# Mutating a minibinder against an AraC-type domain protein

The target is an AraC-type arabinose-binding/dimerisation domain-containing protein from Candidatus Pelagibacterales.

Target sequence: MFFENRKRVIMDRGPSWPDYYKAEPFMIRYYPLFRKRPKWFPFNIFIHKILKDDLGDLHDHYWSYITLILKGGYKETTNKGTFNRGPGYIGFRRSWHRHSLKLHNRKPAWTLIFVGPNKGSKSQAKYKENTFKK

Starting binder: MEEIKKQIEEVKKNLKTIDDYIRVFELYVELMEANPENAGDADKQALIDDVKFVVSVLKEMKADGFGDFFAKADKSHPLLVILNAKIKYLDQQ

The predicted pose of the binder on its target:
Amino acid sequence: MFFENRKRVIMDRGPSWPDYYKAEPFMIRYYPLFRKRPKWFPFNIFIHKILKDDLGDLHDHYWSYITLILKGGYKETTNKGTFNRGPGYIGFRRSWHRHSLKLHNRKPAWTLIFVGPNKGSKSQAKYKENTFKK
Amino acid sequence: MEEIKKQIEEVKKNLKTIDDYIRVFELYVELMEANPENAGDADKQALIDDVKFVVSVLKEMKADGFGDFFAKADKSHPLLVILNAKIKYLDQQ
């Protein structure tokens, strides 16, 4: 079906993790603009439905982004502290911003995400090293 | 179809709830599918599929309780700006 390529289920564990056999859906990513961004286009838009808490340590992303909470909320843990974020919250994040999220009231959170260009492998190398050690 | 266009304009008069947005996008799908010039037009078929996707996401949001968001949000909210921009684009087609 055509919409099935516009919706991606992101699991709570990667295929290379030792406990991948326990993987469960973590988040649904909807692609209202591009499923695969043209290289000439400077941004993308996602809608996220976050289904459960992040596992493990803080993580970062391949891209910088703006996140806007539409419904629900979460406790965001960062290297600078823990913050409660609710509907209407707007956050700007560099690709190397590391965080871990815990949902308020164990209810899904919906966010609108404006995604900038990919940043490449340098911050990913650091993130992957920390993740694999844990 | 002139009747479908009339229904679109009626919904747009008081476009407020998530049901209003679902309804107006469903009507645009009906309008585009009723136009024989769109048959065999790959760009128009892709647009129809895009609007059907928008409807499917709005229905999932409704099932998850977004009715209260739409009741309270003002039209400057980025989600509503995006939805209203899509409606404006469809109205020009």

All structures and changes in binding described here are computational predictions, not measurements.

## 1. D64E and D68W

The variant carrying D64E and D68W greatly underperforms the starting design in silico. Binder D64, in helix 4, originally lies against target W110 and hydrogen-bonds to it, while D68, in helix 5, has no steady partner. The variant cannot be placed reliably on the target. Glutamate's extra length may spoil the bond, though the new tryptophan could also be responsible.

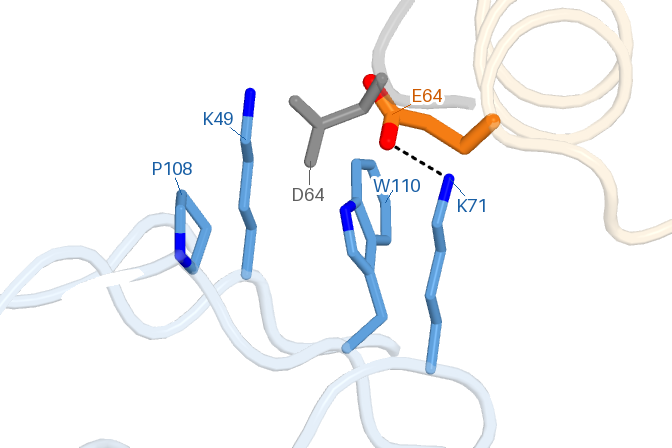
D64E with target K49, K71 and W110, showing the old side chain in gray, the new in orange and target residues in blue. Dashes in these pictures mark polar contacts in a single prediction; some don't hold up in repeat predictions, and the text doesn't count them.

## 2. E60A and F69A

With E60A and F69A, the binder underperforms the incumbent, still the starting design, by a wide margin. Binder E60, in helix 4, forms a salt bridge with target K7 and both touches and hydrogen-bonds to target Y30. Binder F69, in helix 5, only grazes target L70. Alanine cannot supply glutamate's polar bonds, and no dependable binding mode emerges.

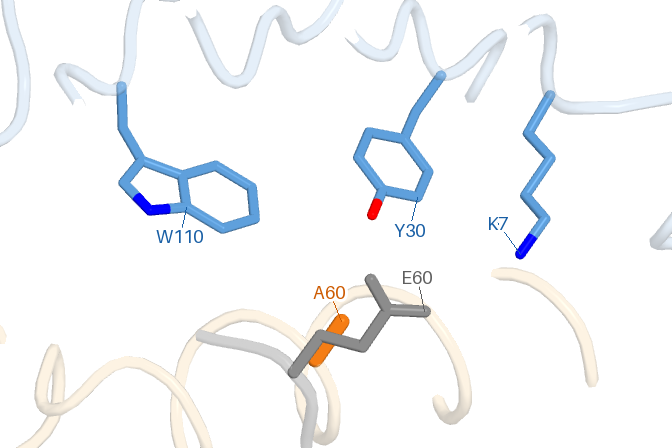
E60A with target K7, Y30 and W110.

## 3. K52I and D68H

The K52I and D68H variant underperforms in silico. Binder position 52, in helix 4, meets target F3 as either lysine or isoleucine, and position 68 remains unengaged. The backbone hydrogen bond from binder loop residue G65 to target K71 disappears, suggesting an indirect cost.

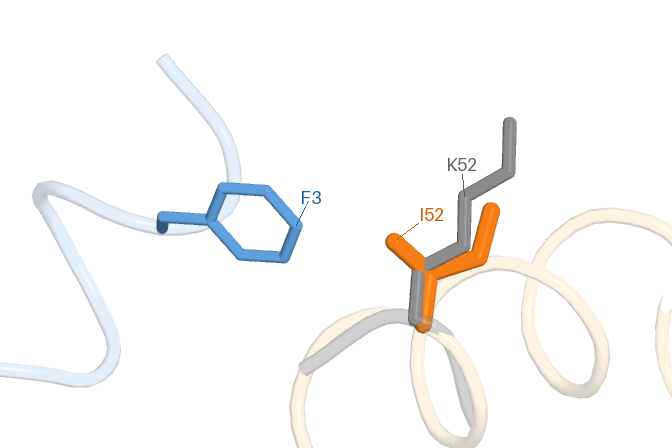
K52I beside target F3.

## 4. E60Q and D68Q

Combining E60Q with D68Q gives a variant that underperforms severely. Its position on the target is uncertain. Glutamine keeps the size of binder E60 but lacks the charge that pairs with target K7, so that charge may matter, although D68Q clouds the inference.

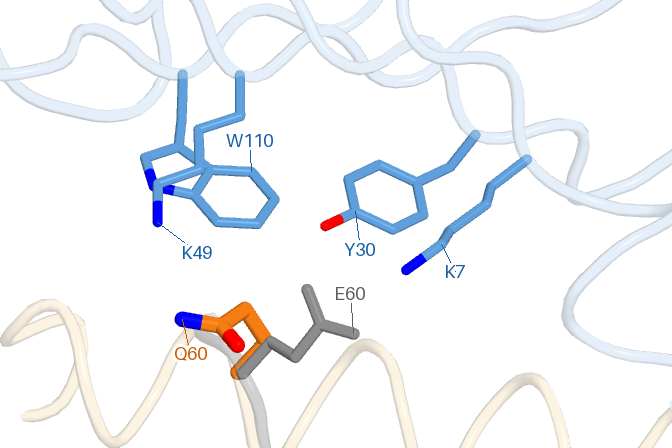
E60Q with target K7, Y30, K49 and W110.

## 5. F53Y and E60I

F53Y with E60I underperforms heavily in silico. In the incumbent, F53 on helix 4 nestles among target F3, R6, Y30 and Y31. Tyrosine brings a hydroxyl into this largely aromatic site, while isoleucine removes the carboxylate of binder E60. Either could explain why no convincing complex is predicted.

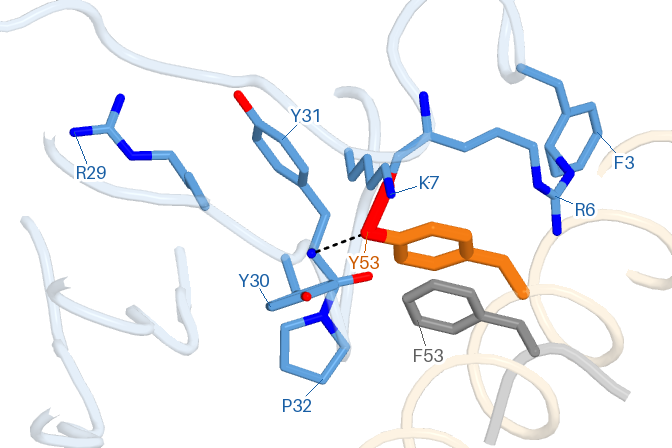
F53Y among target F3, R6, Y30 and Y31.

## 6. N35D and D49L

The N35D and D49L variant outperforms the starting design in silico and becomes the incumbent. Binder position 49, in helix 4, rests against target F2 before and after, but leucine offers that ring a nonpolar surface in place of a charge. This is a plausible source of the gain, though N35D, in a loop with no steady target contact, may contribute.

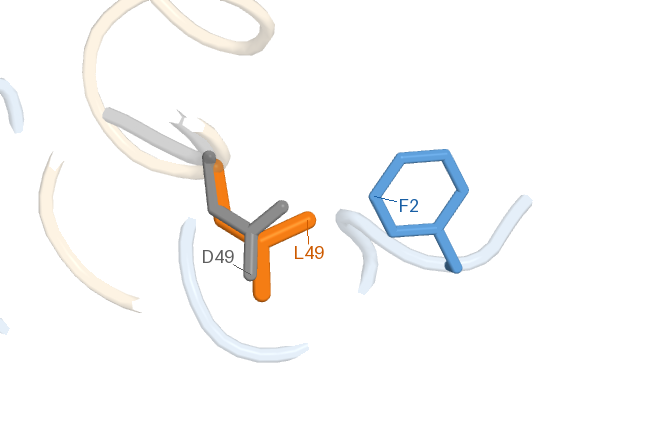
D49L beside target F2.

## 7. V54A and V55T

Adding V54A and V55T yields a variant that outperforms the incumbent, and both mutations are carried forward. Neither helix 4 position engages the target steadily before or after, so contacts do not explain the gain. Alanine's greater preference for helices is one possibility.

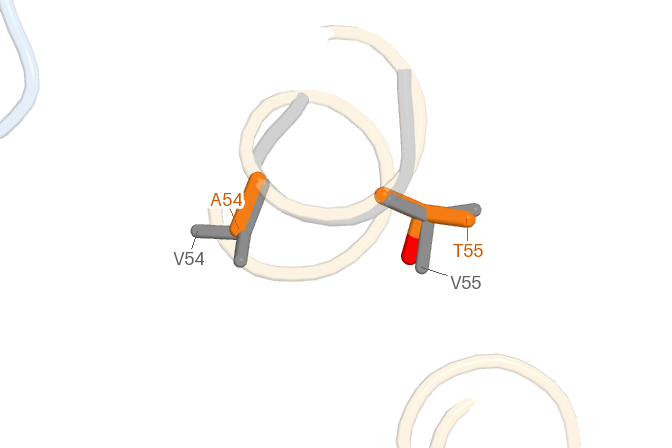
V54A and V55T, with no target residue near enough to draw.

## 8. E60I and M61F

Together, E60I and M61F underperform by a large margin. Binder M61, in helix 4, normally fits against target I47 and W110. A rigid ring may fit there less well than flexible methionine, but binder position 60 also gives up its polar bonds. The variant has no trustworthy placement.

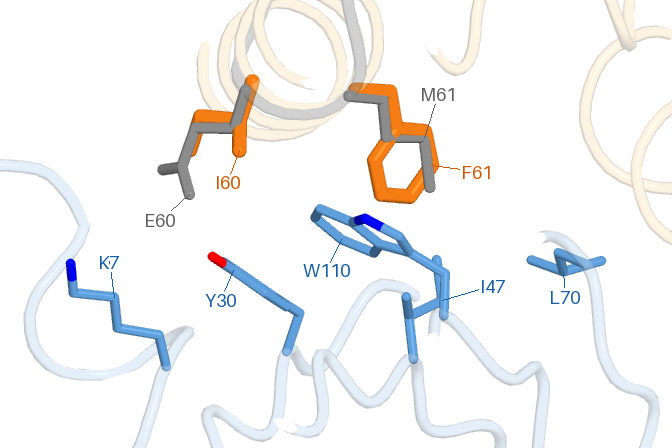
M61F and E60I with target K7, Y30, I47 and W110.

## 9. G65A and F66M

The variant with G65A and F66M markedly underperforms in silico. Binder A65 keeps the backbone bond to target K71, and M66, in helix 5, still touches target L70, K71 and W110. Binder F69 even gains contact with target L70. The contacts leave the loss unexplained, though glycine's backbone freedom or phenylalanine's flat face may matter.

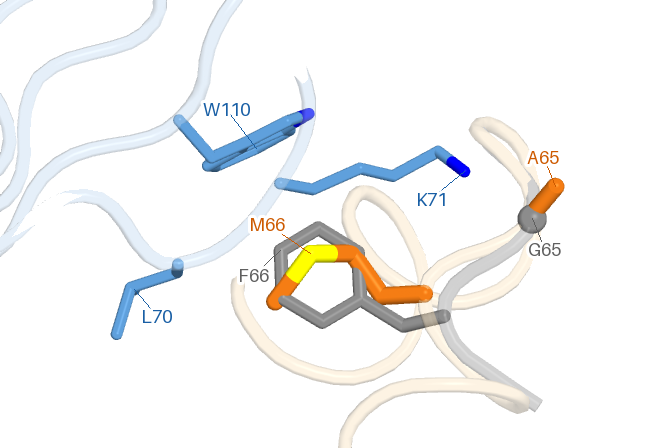
F66M and G65A with target L70, K71 and W110.

## 10. F53V and D64A

F53V paired with D64A greatly underperforms. Valine removes the binder ring that lies against target R6 and Y31 in this incumbent, and alanine removes the group that hydrogen-bonds to target W110. With both side chains shortened, the prediction finds no reliable arrangement.

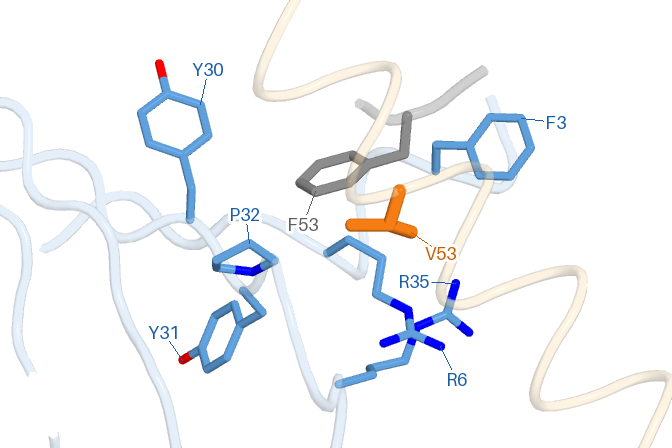
F53V among target F3, R6, Y30 and Y31.

## 11. D50F and E60V

A binder bearing D50F and E60V underperforms sharply in silico. The incumbent's helix 4 makes salt bridges from D50 to target R6 and from E60 to target K7. Nonpolar side chains can form neither, which probably contributes to the lack of a credible complex.

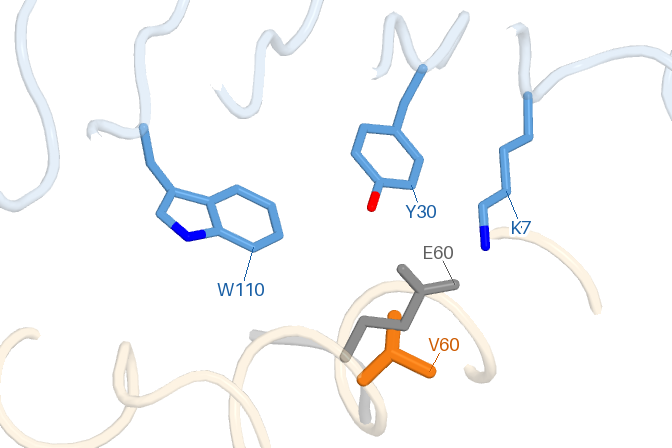
E60V with target K7, Y30 and W110, the variant overlaid on the earlier design's pose.

## 12. F53W and I82V

The F53W and I82V variant underperforms substantially. Binder W53 reaches target F3, Y30 and P32 as well as R6 and Y31. However, shortening binder I82, in helix 6, loses its contact with target L112, and binder M61 parts from target I47. More contact at one site apparently need not improve the overall fit.

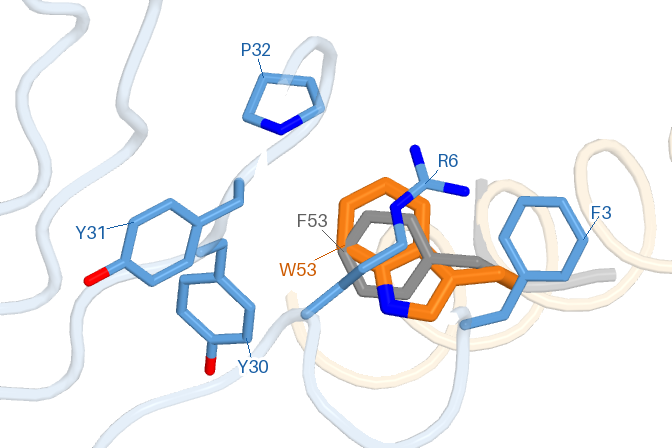
F53W among target F3, R6, Y30, Y31 and P32.

## 13. M61L and H77I

With M61L and H77I, the variant underperforms badly in silico. Binder M61 spans target I47 and W110, whereas binder loop residue H77 only brushes target L68 and L70. After mutation, the binding mode is unresolved. Branched leucine may not reproduce methionine's reach, but its effect is not isolated.

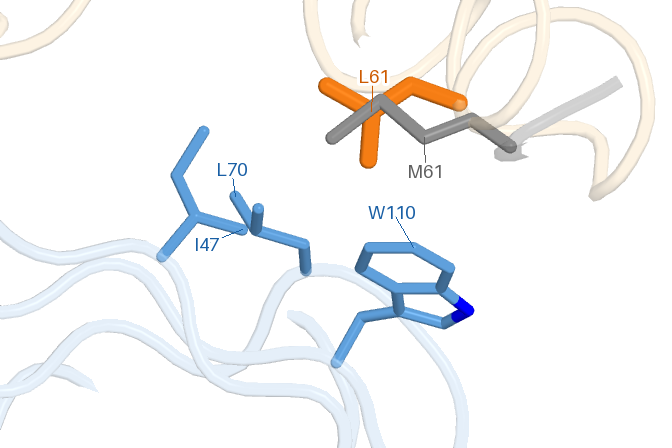
M61L with target I47, L70 and W110.

## 14. D50Y and D68Y

D50Y combined with D68Y underperforms by a long way. Binder Y50 leans on target R6 and hydrogen-bonds to the backbone of target P32, but the salt bridge is gone. So is the one binder D68 makes with target K71 in this incumbent, and the backbone bond to K71 shifts from binder G65 to D64. The new contacts seem a poor exchange for the charge pairs.

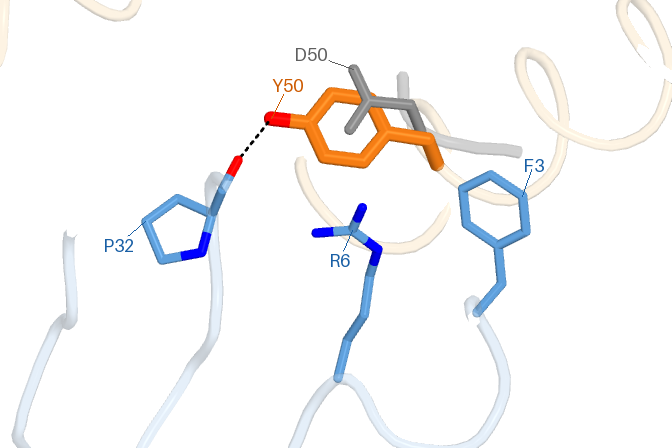
D50Y with target F3, R6 and P32.

## 15. V51S and G67D

V51S together with G67D outperforms in silico, making this variant the incumbent. Neither binder position, in helices 4 and 5 respectively, has a steady target partner before or after. Elsewhere, binder F69 settles against target L70, and binder K86, in helix 6, hydrogen-bonds to the backbone of target P32 while approaching the like charge of target R6. The benefit may come from a subtle reseating of the helices.

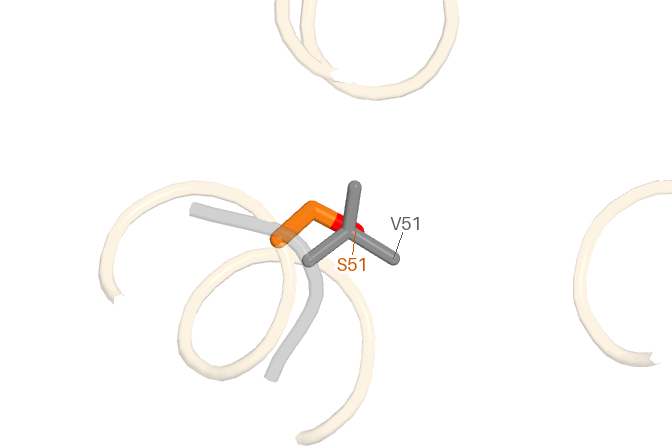
V51S, with no target residue close enough to show.

## 16. V57L and I82K

The V57L and I82K variant underperforms severely. In the incumbent, V57 on helix 4 touches target Y30, and I82 meets target I45 and L112. Leucine may crowd the first site, while lysine brings a charge to the nonpolar second one. The resulting complex cannot be modelled with confidence.

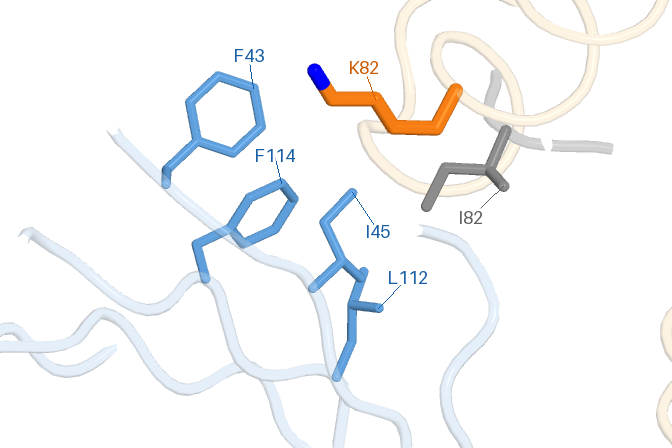
I82K with target F43, I45, L112 and F114.

## 17. V57A and F66D

Introducing V57A and F66D makes the binder underperform heavily in silico. Alanine offers target Y30 less surface, and aspartate puts a charge where a ring lay against target L70, K71 and W110. Lost nonpolar contact is a likely reason that no clear binding mode remains.

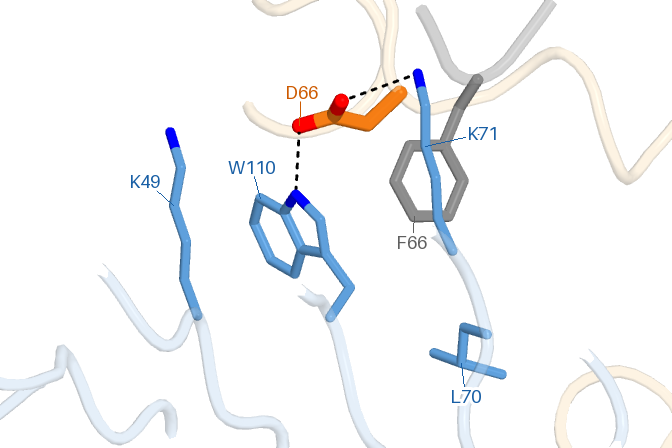
F66D with target K49, L70, K71 and W110.

## 18. D64F and F69W

D64F with F69W greatly underperforms. In the incumbent, D64 forms a salt bridge with target K49 besides its hydrogen bond to target W110, and phenylalanine can make neither. Tryptophan at binder position 69 may also be too bulky beside target L70. The variant's placement is left in doubt.

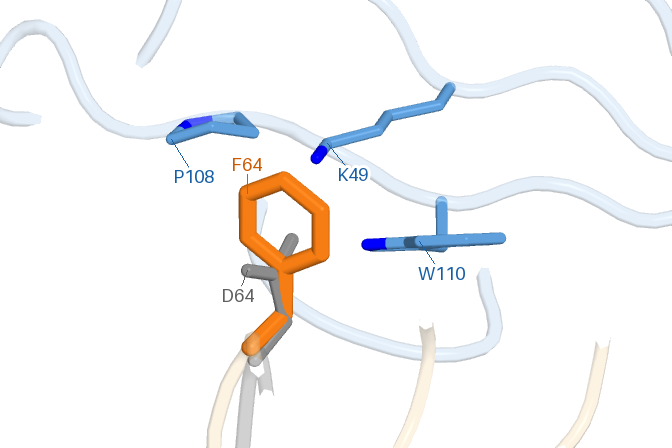
D64F with target K49, P108 and W110, the variant superimposed on the earlier design's pose.

## 19. F66Q and K86M

The F66Q and K86M variant underperforms by a wide margin in silico. Binder Q66 keeps target K71 and W110 but loses L70. Binder M86 sheds both the like-charge approach to target R6 and the bond to target P32, touching target L33 and F34 instead. Binder L47 and D50 also reach F34, and binder D43 forms a salt bridge with target K36.

Meanwhile, binder K52, M61 and D64 lose their links to target F3, I47 and K49 respectively. The binder appears to shift toward a neighbouring patch at the expense of its established contacts.

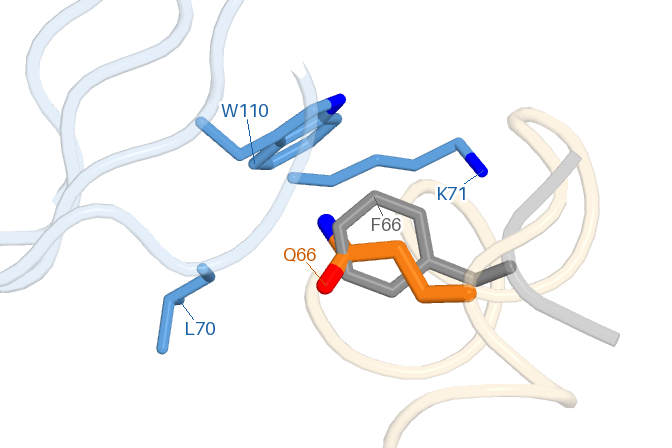
F66Q with target L70, K71 and W110.

## The final design and what the target favors

The best design is variant 15, which far outperforms the start in silico and carries N35D, D49L, V51S, V54A, V55T and G67D.

Final binder: MEEIKKQIEEVKKNLKTIDDYIRVFELYVELMEADPENAGDADKQALILDSKFATSVLKEMKADGFDDFFAKADKSHPLLVILNAKIKYLDQQ

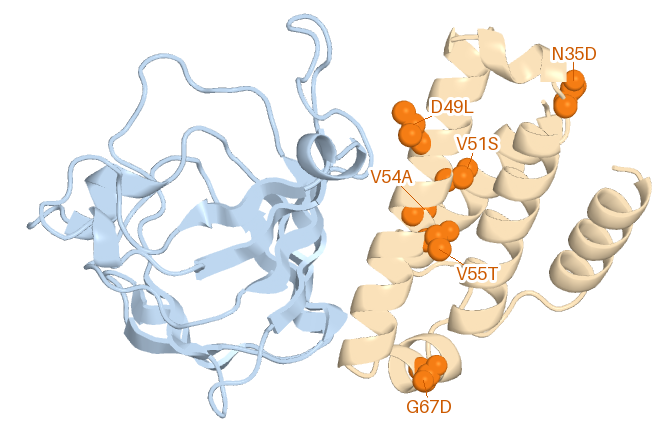
The final complex, with the target pale blue, the binder pale orange and side chains that differ from the start as orange spheres.

The predictions favor a binder whose helix 4 presents acids to the target's basic residues: D50 to target R6, E60 to target K7, and D64 to target K49. The latter two also hydrogen-bond to target Y30 and W110 respectively. Alongside them, the favored side chains offer nonpolar surface: L49 for target F2, the stem of K52 for target F3, F53 for the site around target Y31, V57 for target Y30, and M61 for target I47 and W110.

Beyond that helix, the modelled interface uses the backbone of binder G65 to bond with target K71. Binder F66, F69 and L79 cover target L70, binder P78 meets target L68 and F114, and binder I82 meets target I45 and L112.

Because the mutations come in pairs, each individual preference is an inference. Taken together, the predictions argue against removing the interface acids, putting polar groups at binder positions 66 or 82, and reshaping F53 or M61. They favor preserving this core, offering target F2 a nonpolar partner, and exploring positions just outside the contact surface.